# Tuning an antibody Fv against a CoA-binding domain-containing protein

The target is a CoA-binding domain-containing protein from Pezizomycotina.

Target sequence: METAIRTFFANPRFAVVGASSDTAKYGYKVFAWYLSHGLPVTGINPKTPTILEQQTVPGLDSLEAPSETSVSIITPPAITLKTVERAKELGIKVVWCQPGSENEEVLQFAKNNGITCIANGACVLVDGENGLKLAGRDWKL

Starting Fv, numbered sequentially along each chain: VH: EVQLVESGGGLVQPGGSLRLSCAASGFTISSYEMHWVRQAPGKGLEWVAAILPFLGETYYADSVKGRFTISADTSKNTAYLQMNSLRAEDTAVYYCSRTNWLGSDQVWGQGTLVTVSS VL: DIQMTQSPSSLSASVGDRVTITCRASQDIDGDLAWYQQKPGKAPKLLIYSTNYLQSGVPSRFSGSRSGTDFTLTISSLQPEDFATYYCQQYYSNLWTFGQGTKVEIK

Predicted starting complex, target first:
Amino acid sequence: METAIRTFFANPRFAVVGASSDTAKYGYKVFAWYLSHGLPVTGINPKTPTILEQQTVPGLDSLEAPSETSVSIITPPAITLKTVERAKELGIKVVWCQPGSENEEVLQFAKNNGITCIANGACVLVDGENGLKLAGRDWKL
Amino acid sequence: EVQLVESGGGLVQPGGSLRLSCAASGFTISSYEMHWVRQAPGKGLEWVAAILPFLGETYYADSVKGRFTISADTSKNTAYLQMNSLRAEDTAVYYCSRTNWLGSDQVWGQGTLVTVSS
Amino acid sequence: DIQMTQSPSSLSASVGDRVTITCRASQDIDGDLAWYQQKPGKAPKLLIYSTNYLQSGVPSRFSGSRSGTDFTLTISSLQPEDFATYYCQQYYSNLWTFGQGTKVEIK
């Protein structure tokens, strides 16, 4: 657990799959968390080009440096599986599944393909600041 | 092994107060939404309140605003519903429920009966 | 507040029948709709979340669909154990709202 979280925050860049402009949605809350901590983050949303005054991209294919990007995922498990399959192809090494975004198939795929997957009720809104401390990383607040 | 157990229900007079507890085991409430839902005898489901402990946000149905307070003690892994100024219309079985952002992976308790009667 | 109008309030059907229950949201809810089954004396059981995603362990004869703000629960071949009351519920906002319920009776 702590090793996976340290690996997650060791990357220089972050992305949020399932980012949302709707303040009631967890995709908004997670994206806002990265922005409020001054972390370099890209919102991924196929429909909404701007969220919190940041330009989004439609998918993982649009990331500039996928192999240096840690990905937070807030999508239904079937979508999460497709996301993690694409992440493997792009060289993304670590993902964080927000509670409800993973199922056994997602976990098994990540394990079989050498992708570090933070899951099992771990929430970046709860554990993220301690994770930044574990990685020795500065943040704004 | 994931479980919710409600307690604190009983008979109370109109205008009285009662505190319900929802003790969680097998998971940590801080990462989930905690909700109270009630069902009057022979009636449908009515949502009452929610807390998002990780944000400290609370939400209430209009029918209970100003009378009920939802809270969470993450050190005890327990959510609470403080019910004040109780009315006969508050008579119901009260369920607590855990959910994630998808609405999946829900856990419900078996409920606790609150009866408000003279 | 988002209101959920569920119909019918009750229905009778035979084992093997196709049963549909509808629920209309008073505004766009982005597909954040769940269906529940409840038997007497029991807590509600989640069947479907996010309009059409089947909860683990729920039989495949249950399905959900959407057209705009109209949502449908379908039981493709009614079984004796499906005798229960069904509720729709929106969770688009943190202020949940339930439909009034549909009692399904076996003829």

All structures here are computed, and each effect on binding reflects a model's judgment of the interface rather than a measurement.

## Mutant 1

The antibody's heavy and light chains carry the prefixes H: and L:, and unprefixed residues belong to the target. H:Ser30 grazes Val126, H:Leu52 brushes Tyr26 and Lys29, H:Leu55 rests on Lys29, and L:Tyr92 hydrogen-bonds to Asp22. What happens with H:p.Ser30Phe + H:p.Leu52Phe + H:p.Leu55Gly + L:p.Tyr92His?

Predicted binding is weaker, and the starting design remains the running best. The complex cannot be modelled reliably. Glycine removes a contacting side chain and histidine has less reach than tyrosine, but no single substitution can be blamed.

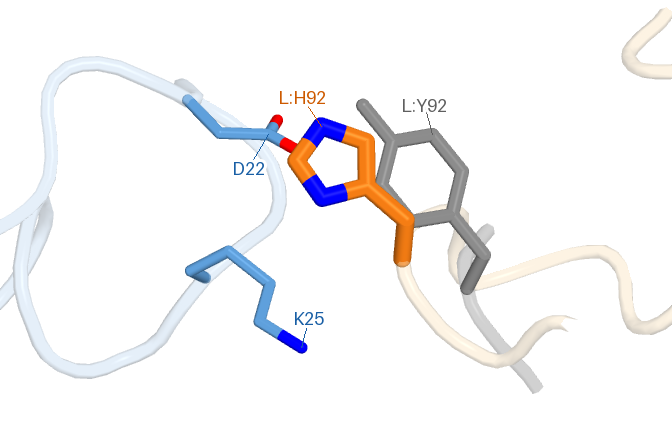
L:p.Tyr92His near target Asp22 and Lys25, with the old side chain gray, the new one orange and target residues blue. Here and below, any dashes link polar atoms that lie close in one sampled model; the text counts only contacts that most of the models share.

## Mutant 2

H:Phe54, in CDR-H2, lies against Tyr26, Leu125 and Val126. Can the smaller side chain of H:p.Phe54Val serve this hydrophobic patch?

The mutant is predicted to bind more weakly and has no dependable pose. Valine is also nonpolar, but probably too short to span the patch as the ring does.

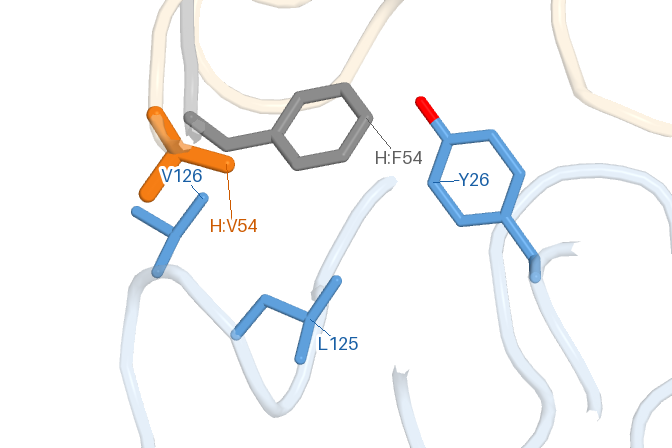
H:p.Phe54Val with target Tyr26, Leu125 and Val126.

## Mutant 3

H:Ser30, in CDR-H1, only skims Val126. What does the long, charged side chain of H:p.Ser30Arg do there?

It weakens predicted binding in this background. The model cannot place the antibody with any certainty, so the contacts offer no explanation.

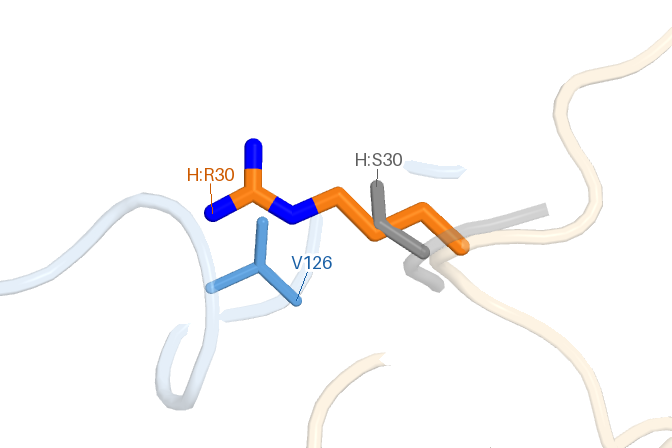
H:p.Ser30Arg beside target Val126.

## Mutant 4

H:Leu52 and H:Leu55 sit by Lys29, H:Leu102 leans on Pro76, and L:Tyr92 bonds to Asp22. How does H:p.Leu52Tyr + H:p.Leu55Ile + H:p.Leu102Tyr + L:p.Tyr92Leu fare?

Predicted binding is weaker, and the pose is uncertain. Leucine cannot keep the hydrogen bond to Asp22, and the new tyrosines may crowd the interface, though these effects cannot be separated.

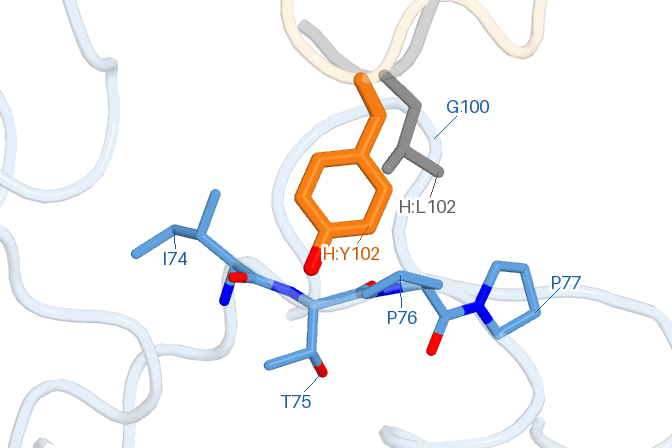
H:p.Leu102Tyr, overlaid on the earlier design's pose, with target Ile74, Thr75, Pro76, Pro77 and Gly100.

## Mutant 5

H:Thr99, in CDR-H3, makes no lasting contact with the target. Does it matter when H:p.Thr99Val trades its hydroxyl for a methyl?

Predicted binding is much stronger, and this mutant becomes the running best. H:Val99 does not engage the target either, but nearby H:Trp101 gains Val30 and Gln98 while leaving Thr75, and its hydrogen bond to Pro99 now runs backbone to backbone. H:Phe54 loses Val126. The benefit seems indirect, with valine perhaps seating the loop more favorably.

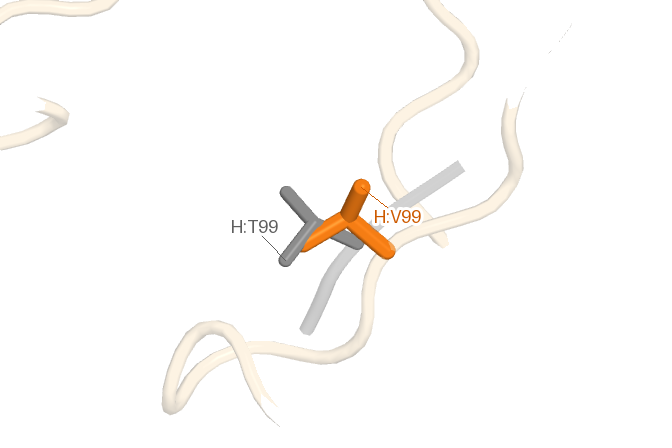
H:p.Thr99Val, with no target residue close enough to draw.

## Mutant 6

H:Gly103, further along that loop, has no consistent target contact. Is there room for H:p.Gly103Lys?

Predicted binding is about the same, so mutant 5 stays the running best. The lysine grazes Tyr26, and H:Ser104 gains a hydrogen bond to the Gly100 backbone, while H:Trp101 loses Ile74. These shifts may offset one another.

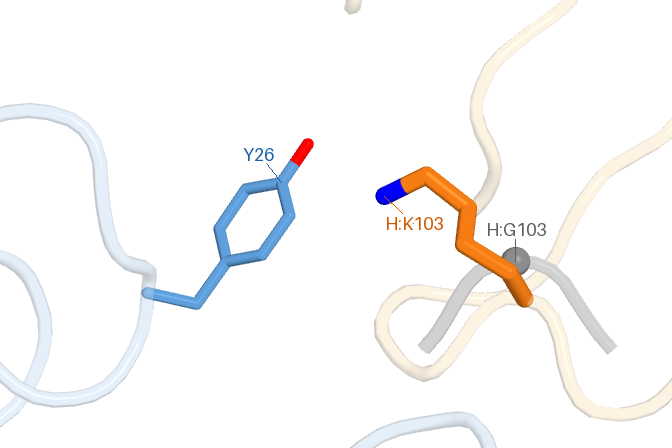
H:p.Gly103Lys near target Tyr26.

## Mutant 7

H:Leu52 and L:Asn94 both brush Tyr26, and L:Tyr53 rests on Pro76. L:Asp30 forms a salt bridge with Lys25, close to the like-charged Asp22. What follows from H:p.Leu52Ser + L:p.Asp30Val + L:p.Tyr53Trp + L:p.Asn94Ser?

The result is much weaker predicted binding, with no trustworthy pose. Valine would relieve any repulsion from Asp22 but forfeit the salt bridge, one plausible cost among several.

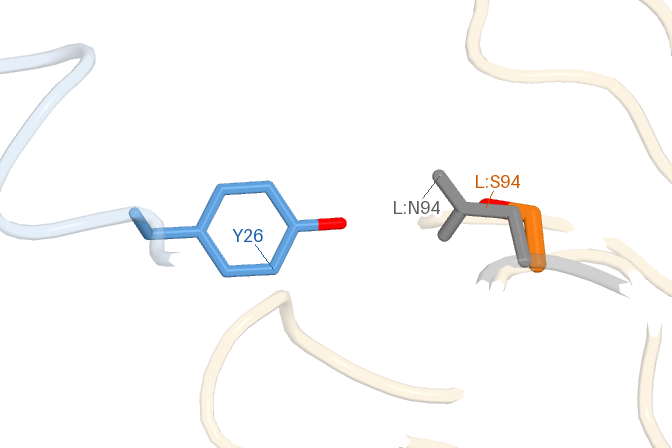
L:p.Asn94Ser, overlaid on the earlier design's pose, near target Tyr26.

## Mutant 8

H:Phe54 presses against Tyr26, which H:Leu52 just reaches. L:Tyr53 covers Pro76, and L:Tyr92 lies along Asp22 and Ala24, hydrogen-bonding to the aspartate. Where does H:p.Leu52Tyr + H:p.Phe54Asn + L:p.Tyr53Trp + L:p.Tyr92Ile lead?

Predicted binding is far weaker, and the model settles on no clear arrangement. A polar amide at the hydrophobic patch and the missing hydroxyl near Asp22 are both suspects.

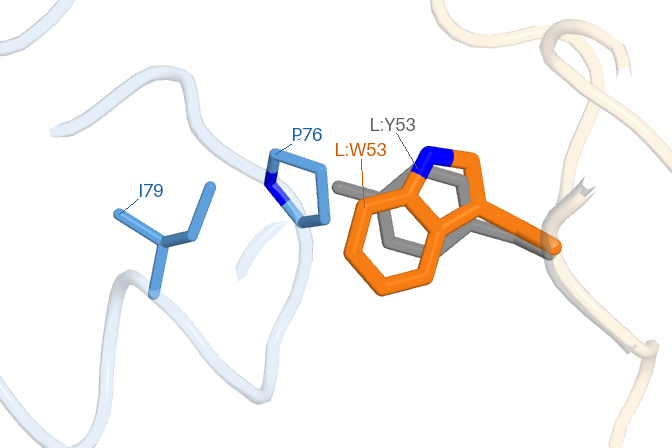
L:p.Tyr53Trp, overlaid on the earlier design's pose, with target Pro76 and Ile79.

## Mutant 9

H:Trp101 nestles among Tyr26, Val30, Ile74, Gln98, Pro99, Cys123 and Leu125. H:Ser30 skims Val126, while H:Gly103 and H:Gln106 have no regular target partner. What comes of H:p.Ser30Arg + H:p.Trp101Met + H:p.Gly103Lys + H:p.Gln106Asp?

Predicted binding is stronger, making this the running best. H:Met101 touches less than tryptophan did, but keeps Tyr26, Cys123 and the backbone bond to Pro99. H:Arg30 now lies against Val126, whereas H:Lys103 and H:Asp106 form no lasting contacts. Elsewhere, H:Tyr32 gains Pro99, H:Phe54 regains Val126 and H:Leu102 reaches Ile74.

Flexible methionine may let its neighbors settle closer, but the credit belongs to the set. Tested singly, H:p.Ser30Arg was unfavorable in the starting design and H:p.Gly103Lys was neutral, so context appears to matter.

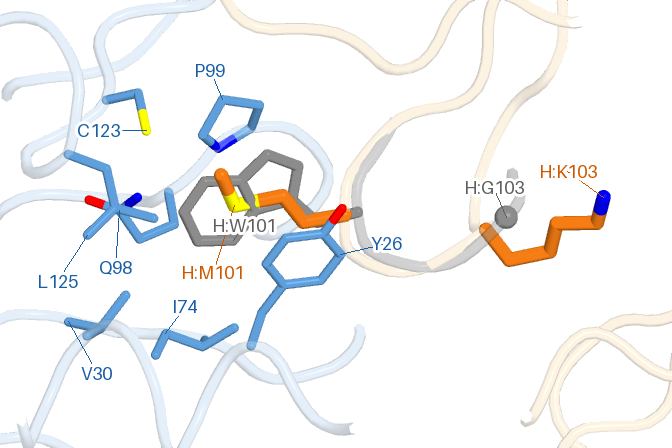
H:p.Trp101Met and H:p.Gly103Lys with target Tyr26, Val30, Ile74, Gln98, Pro99, Cys123 and Leu125.

## Mutant 10

H:Phe54 now spans Tyr26 and Val126, H:Leu55 meets Lys29, and H:Asn100 lies on Pro99 and Gly100. L:Asn94 has no stable contact. How does the interface take H:p.Phe54Val + H:p.Leu55Phe + H:p.Asn100Thr + L:p.Asn94Phe?

Predicted binding comes out weaker. H:Val54 touches Leu125 and Val126 but not Tyr26, and H:Thr100 keeps the asparagine's partners. H:Phe55 reaches Lys29 and Leu125, and L:Phe94 reaches Tyr26 and Lys29. The new rings apparently fail to repay losses that include the contact between H:Leu102 and Pro76.

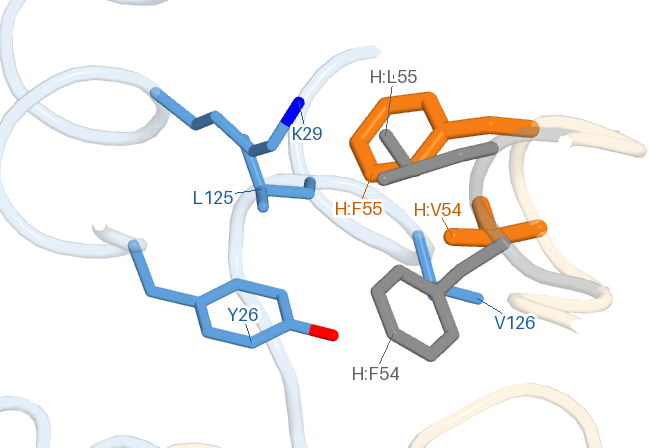
H:p.Phe54Val and H:p.Leu55Phe with target Tyr26, Lys29, Leu125 and Val126.

## Mutant 11

H:Tyr32 contacts Pro99 and Gly121, and H:Leu102 fits against Ile74, Thr75, Pro76 and Gly100. H:Phe54 holds Tyr26 and Val126, and H:Asn100 adjoins Pro99 and Gly100. What is the effect of H:p.Tyr32Val + H:p.Phe54Leu + H:p.Asn100Val + H:p.Leu102Asn?

Much weaker binding is predicted, without a reliable pose. Removing aromatic rings while placing an amide on a largely nonpolar surface probably undermines several parts of the interface at once.

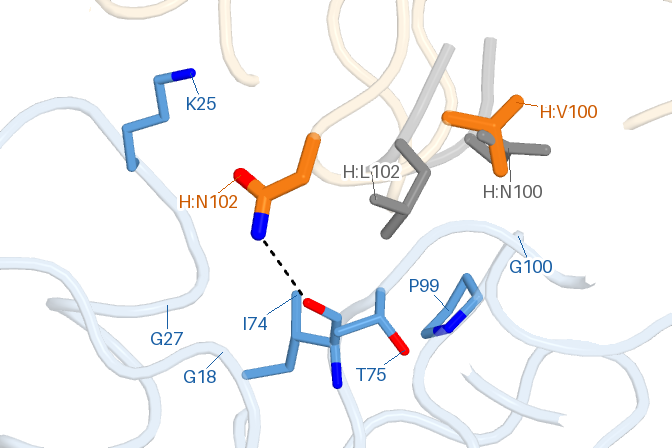
H:p.Leu102Asn and H:p.Asn100Val with target Gly18, Lys25, Gly27, Ile74, Thr75, Pro99 and Gly100.

## Mutant 12

H:Asn100 sits against the target loop at Pro99 and Gly100. How does the imidazole ring of H:p.Asn100His suit that spot?

Predicted binding becomes far weaker. Histidine touches the same residues, but its neighbors shift. H:Met101 gains packing with Gln98 and Pro99 yet loses its backbone bond, H:Tyr32 leaves Pro99, and H:Leu102 trades Pro76 for Ser101. The ring may push CDR-H3 out of register.

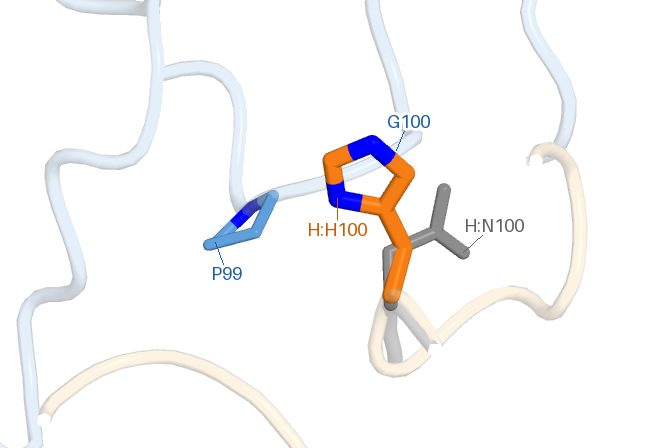
H:p.Asn100His against target Pro99 and Gly100.

## Mutant 13

H:Phe54 meets Tyr26 and Val126, H:Leu55 meets Lys29, H:Asn100 meets Pro99 and Gly100, and L:Tyr92 bonds to Asp22. What about H:p.Phe54Val + H:p.Leu55Val + H:p.Asn100Arg + L:p.Tyr92Leu?

Here predicted binding is much weaker, and the docking is uncertain. Shorter CDR-H2 side chains, a bulky charge beside Pro99 and the loss of the bond to Asp22 could each contribute.

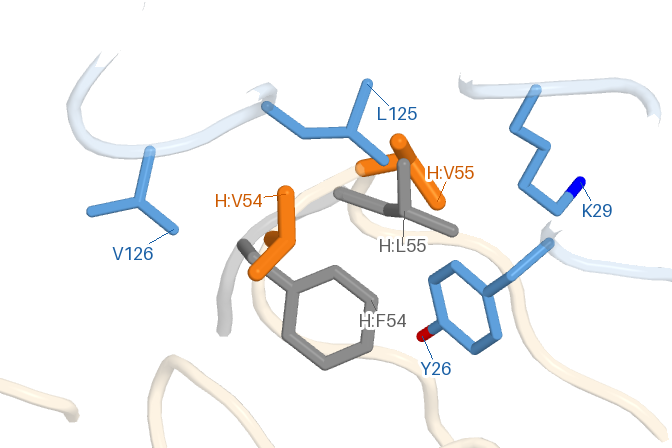
H:p.Phe54Val and H:p.Leu55Val with target Tyr26, Lys29, Leu125 and Val126.

## Mutant 14

H:Ser31 hydrogen-bonds to the backbone of Gly121. What changes when H:p.Ser31Tyr puts its hydroxyl on a long aromatic side chain?

The model predicts weaker binding. The tyrosine contacts Cys123, Val126 and Asp127, and hydrogen-bonds to Asp127 instead of Gly121. Meanwhile H:Tyr32 loses Pro99 and Gly121, and H:Met101 loses its backbone bond. The new contacts seem to cost more valuable ones.

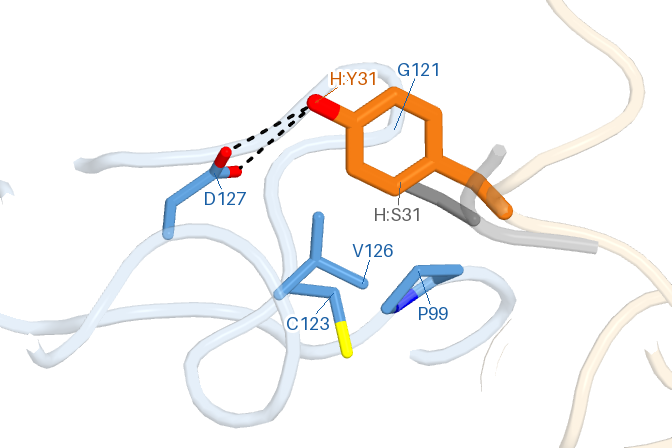
H:p.Ser31Tyr with target Pro99, Gly121, Cys123, Val126 and Asp127.

## Mutant 15

L:Thr51, in CDR-L2, has no persistent contact with the target. Does trimming it with L:p.Thr51Ala make a difference?

Predicted binding is essentially unchanged, and mutant 9 remains the running best. Alanine makes no regular contact either. H:Tyr32 loses Pro99, which suggests that this contact alone is not decisive.

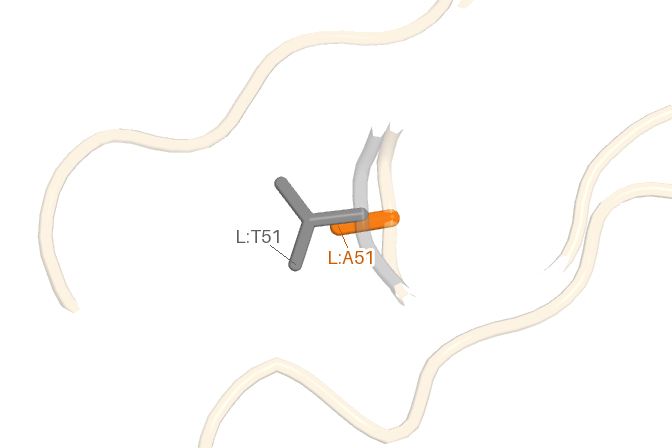
L:p.Thr51Ala, with no target residue near enough to show.

## Mutant 16

H:Arg30 rests on Val126, H:Tyr32 on Pro99 and Gly121, and H:Leu102 on Ile74, Thr75, Pro76 and Gly100. H:Ser104 touches Pro77 and bonds to the Gly100 backbone. How does H:p.Arg30Ser + H:p.Tyr32Met + H:p.Leu102Glu + H:p.Ser104Pro compare?

Predicted binding is far weaker, and no convincing pose emerges. Glutamate brings charge to a mostly nonpolar surface, and proline cannot donate a hydrogen bond, though neither is tested alone.

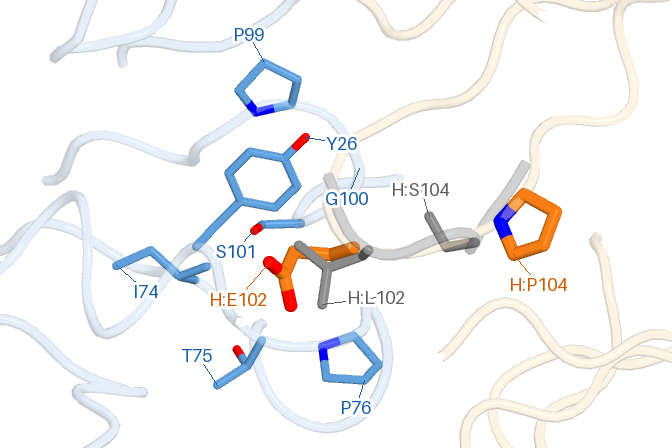
H:p.Leu102Glu and H:p.Ser104Pro with target Tyr26, Ile74, Thr75, Pro76, Pro99, Gly100 and Ser101.

## Mutant 17

H:Phe54 bridges Tyr26 and Val126 in the running best. What does H:p.Phe54Val do alone, now that CDR-H3 differs from the start?

It makes predicted binding much weaker. Valine contacts Leu125 and Val126 but misses Tyr26. H:Leu102 exchanges Pro76 for Ser101, and H:Met101 adds packing with Pro99. The ring's contact with Tyr26 probably helps position the whole antibody.

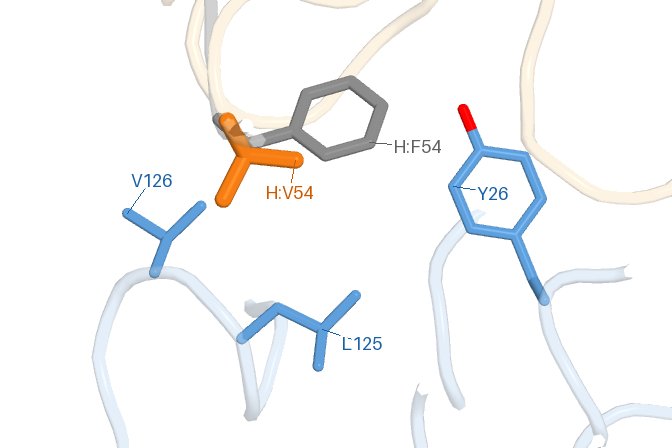
H:p.Phe54Val among target Tyr26, Leu125 and Val126.

## What this target wants

The best design overall is mutant 9, which carries H:p.Ser30Arg + H:p.Thr99Val + H:p.Trp101Met + H:p.Gly103Lys + H:p.Gln106Asp. Its interface is modelled with confidence, and its predicted binding is much stronger than the starting design's.

Final sequence: VH: EVQLVESGGGLVQPGGSLRLSCAASGFTIRSYEMHWVRQAPGKGLEWVAAILPFLGETYYADSVKGRFTISADTSKNTAYLQMNSLRAEDTAVYYCSRVNMLKSDDVWGQGTLVTVSS VL: DIQMTQSPSSLSASVGDRVTITCRASQDIDGDLAWYQQKPGKAPKLLIYSTNYLQSGVPSRFSGSRSGTDFTLTISSLQPEDFATYYCQQYYSNLWTFGQGTKVEIK

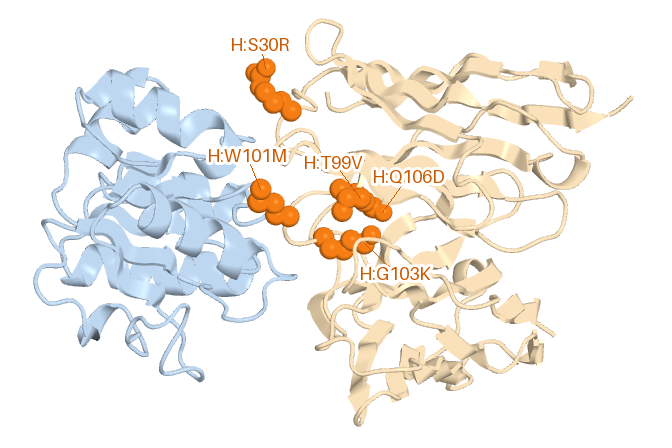
The final complex, with the target pale blue, the binder pale orange and side chains that differ from the start as orange spheres.

The predictions favor a hydrophobic center around Tyr26, with an aromatic ring at H:Phe54, methionine at H:Met101 and a hydrogen bond from H:Glu33. Nonpolar H:Leu102 covers Ile74 to Pro76, and H:Leu55 rests on Lys29. Behind the contact surface, H:Val99 is the only substitution that improves predicted binding on its own.

Near the target's loops, the predictions favor compact polar side chains: H:Ser31 at Gly121, H:Asn100 at Pro99 and H:Ser104 at Gly100. The backbone bond from H:Met101 to Pro99 appears worth preserving. The best design also keeps H:Arg30 on Val126, H:Tyr32 on Pro99 and Gly121, acidic L:Asp30 and L:Asp32 at Lys25, L:Tyr53 on Pro76 and L:Tyr92 bonded to Asp22, although their individual worth is less certain.

The predictions disfavor shrinking H:Phe54, putting rings in place of H:Ser31 or H:Asn100, and, more tentatively, making H:Leu102 polar or charged. Above all, they argue against adding contacts at the expense of those that hold CDR-H3 in place.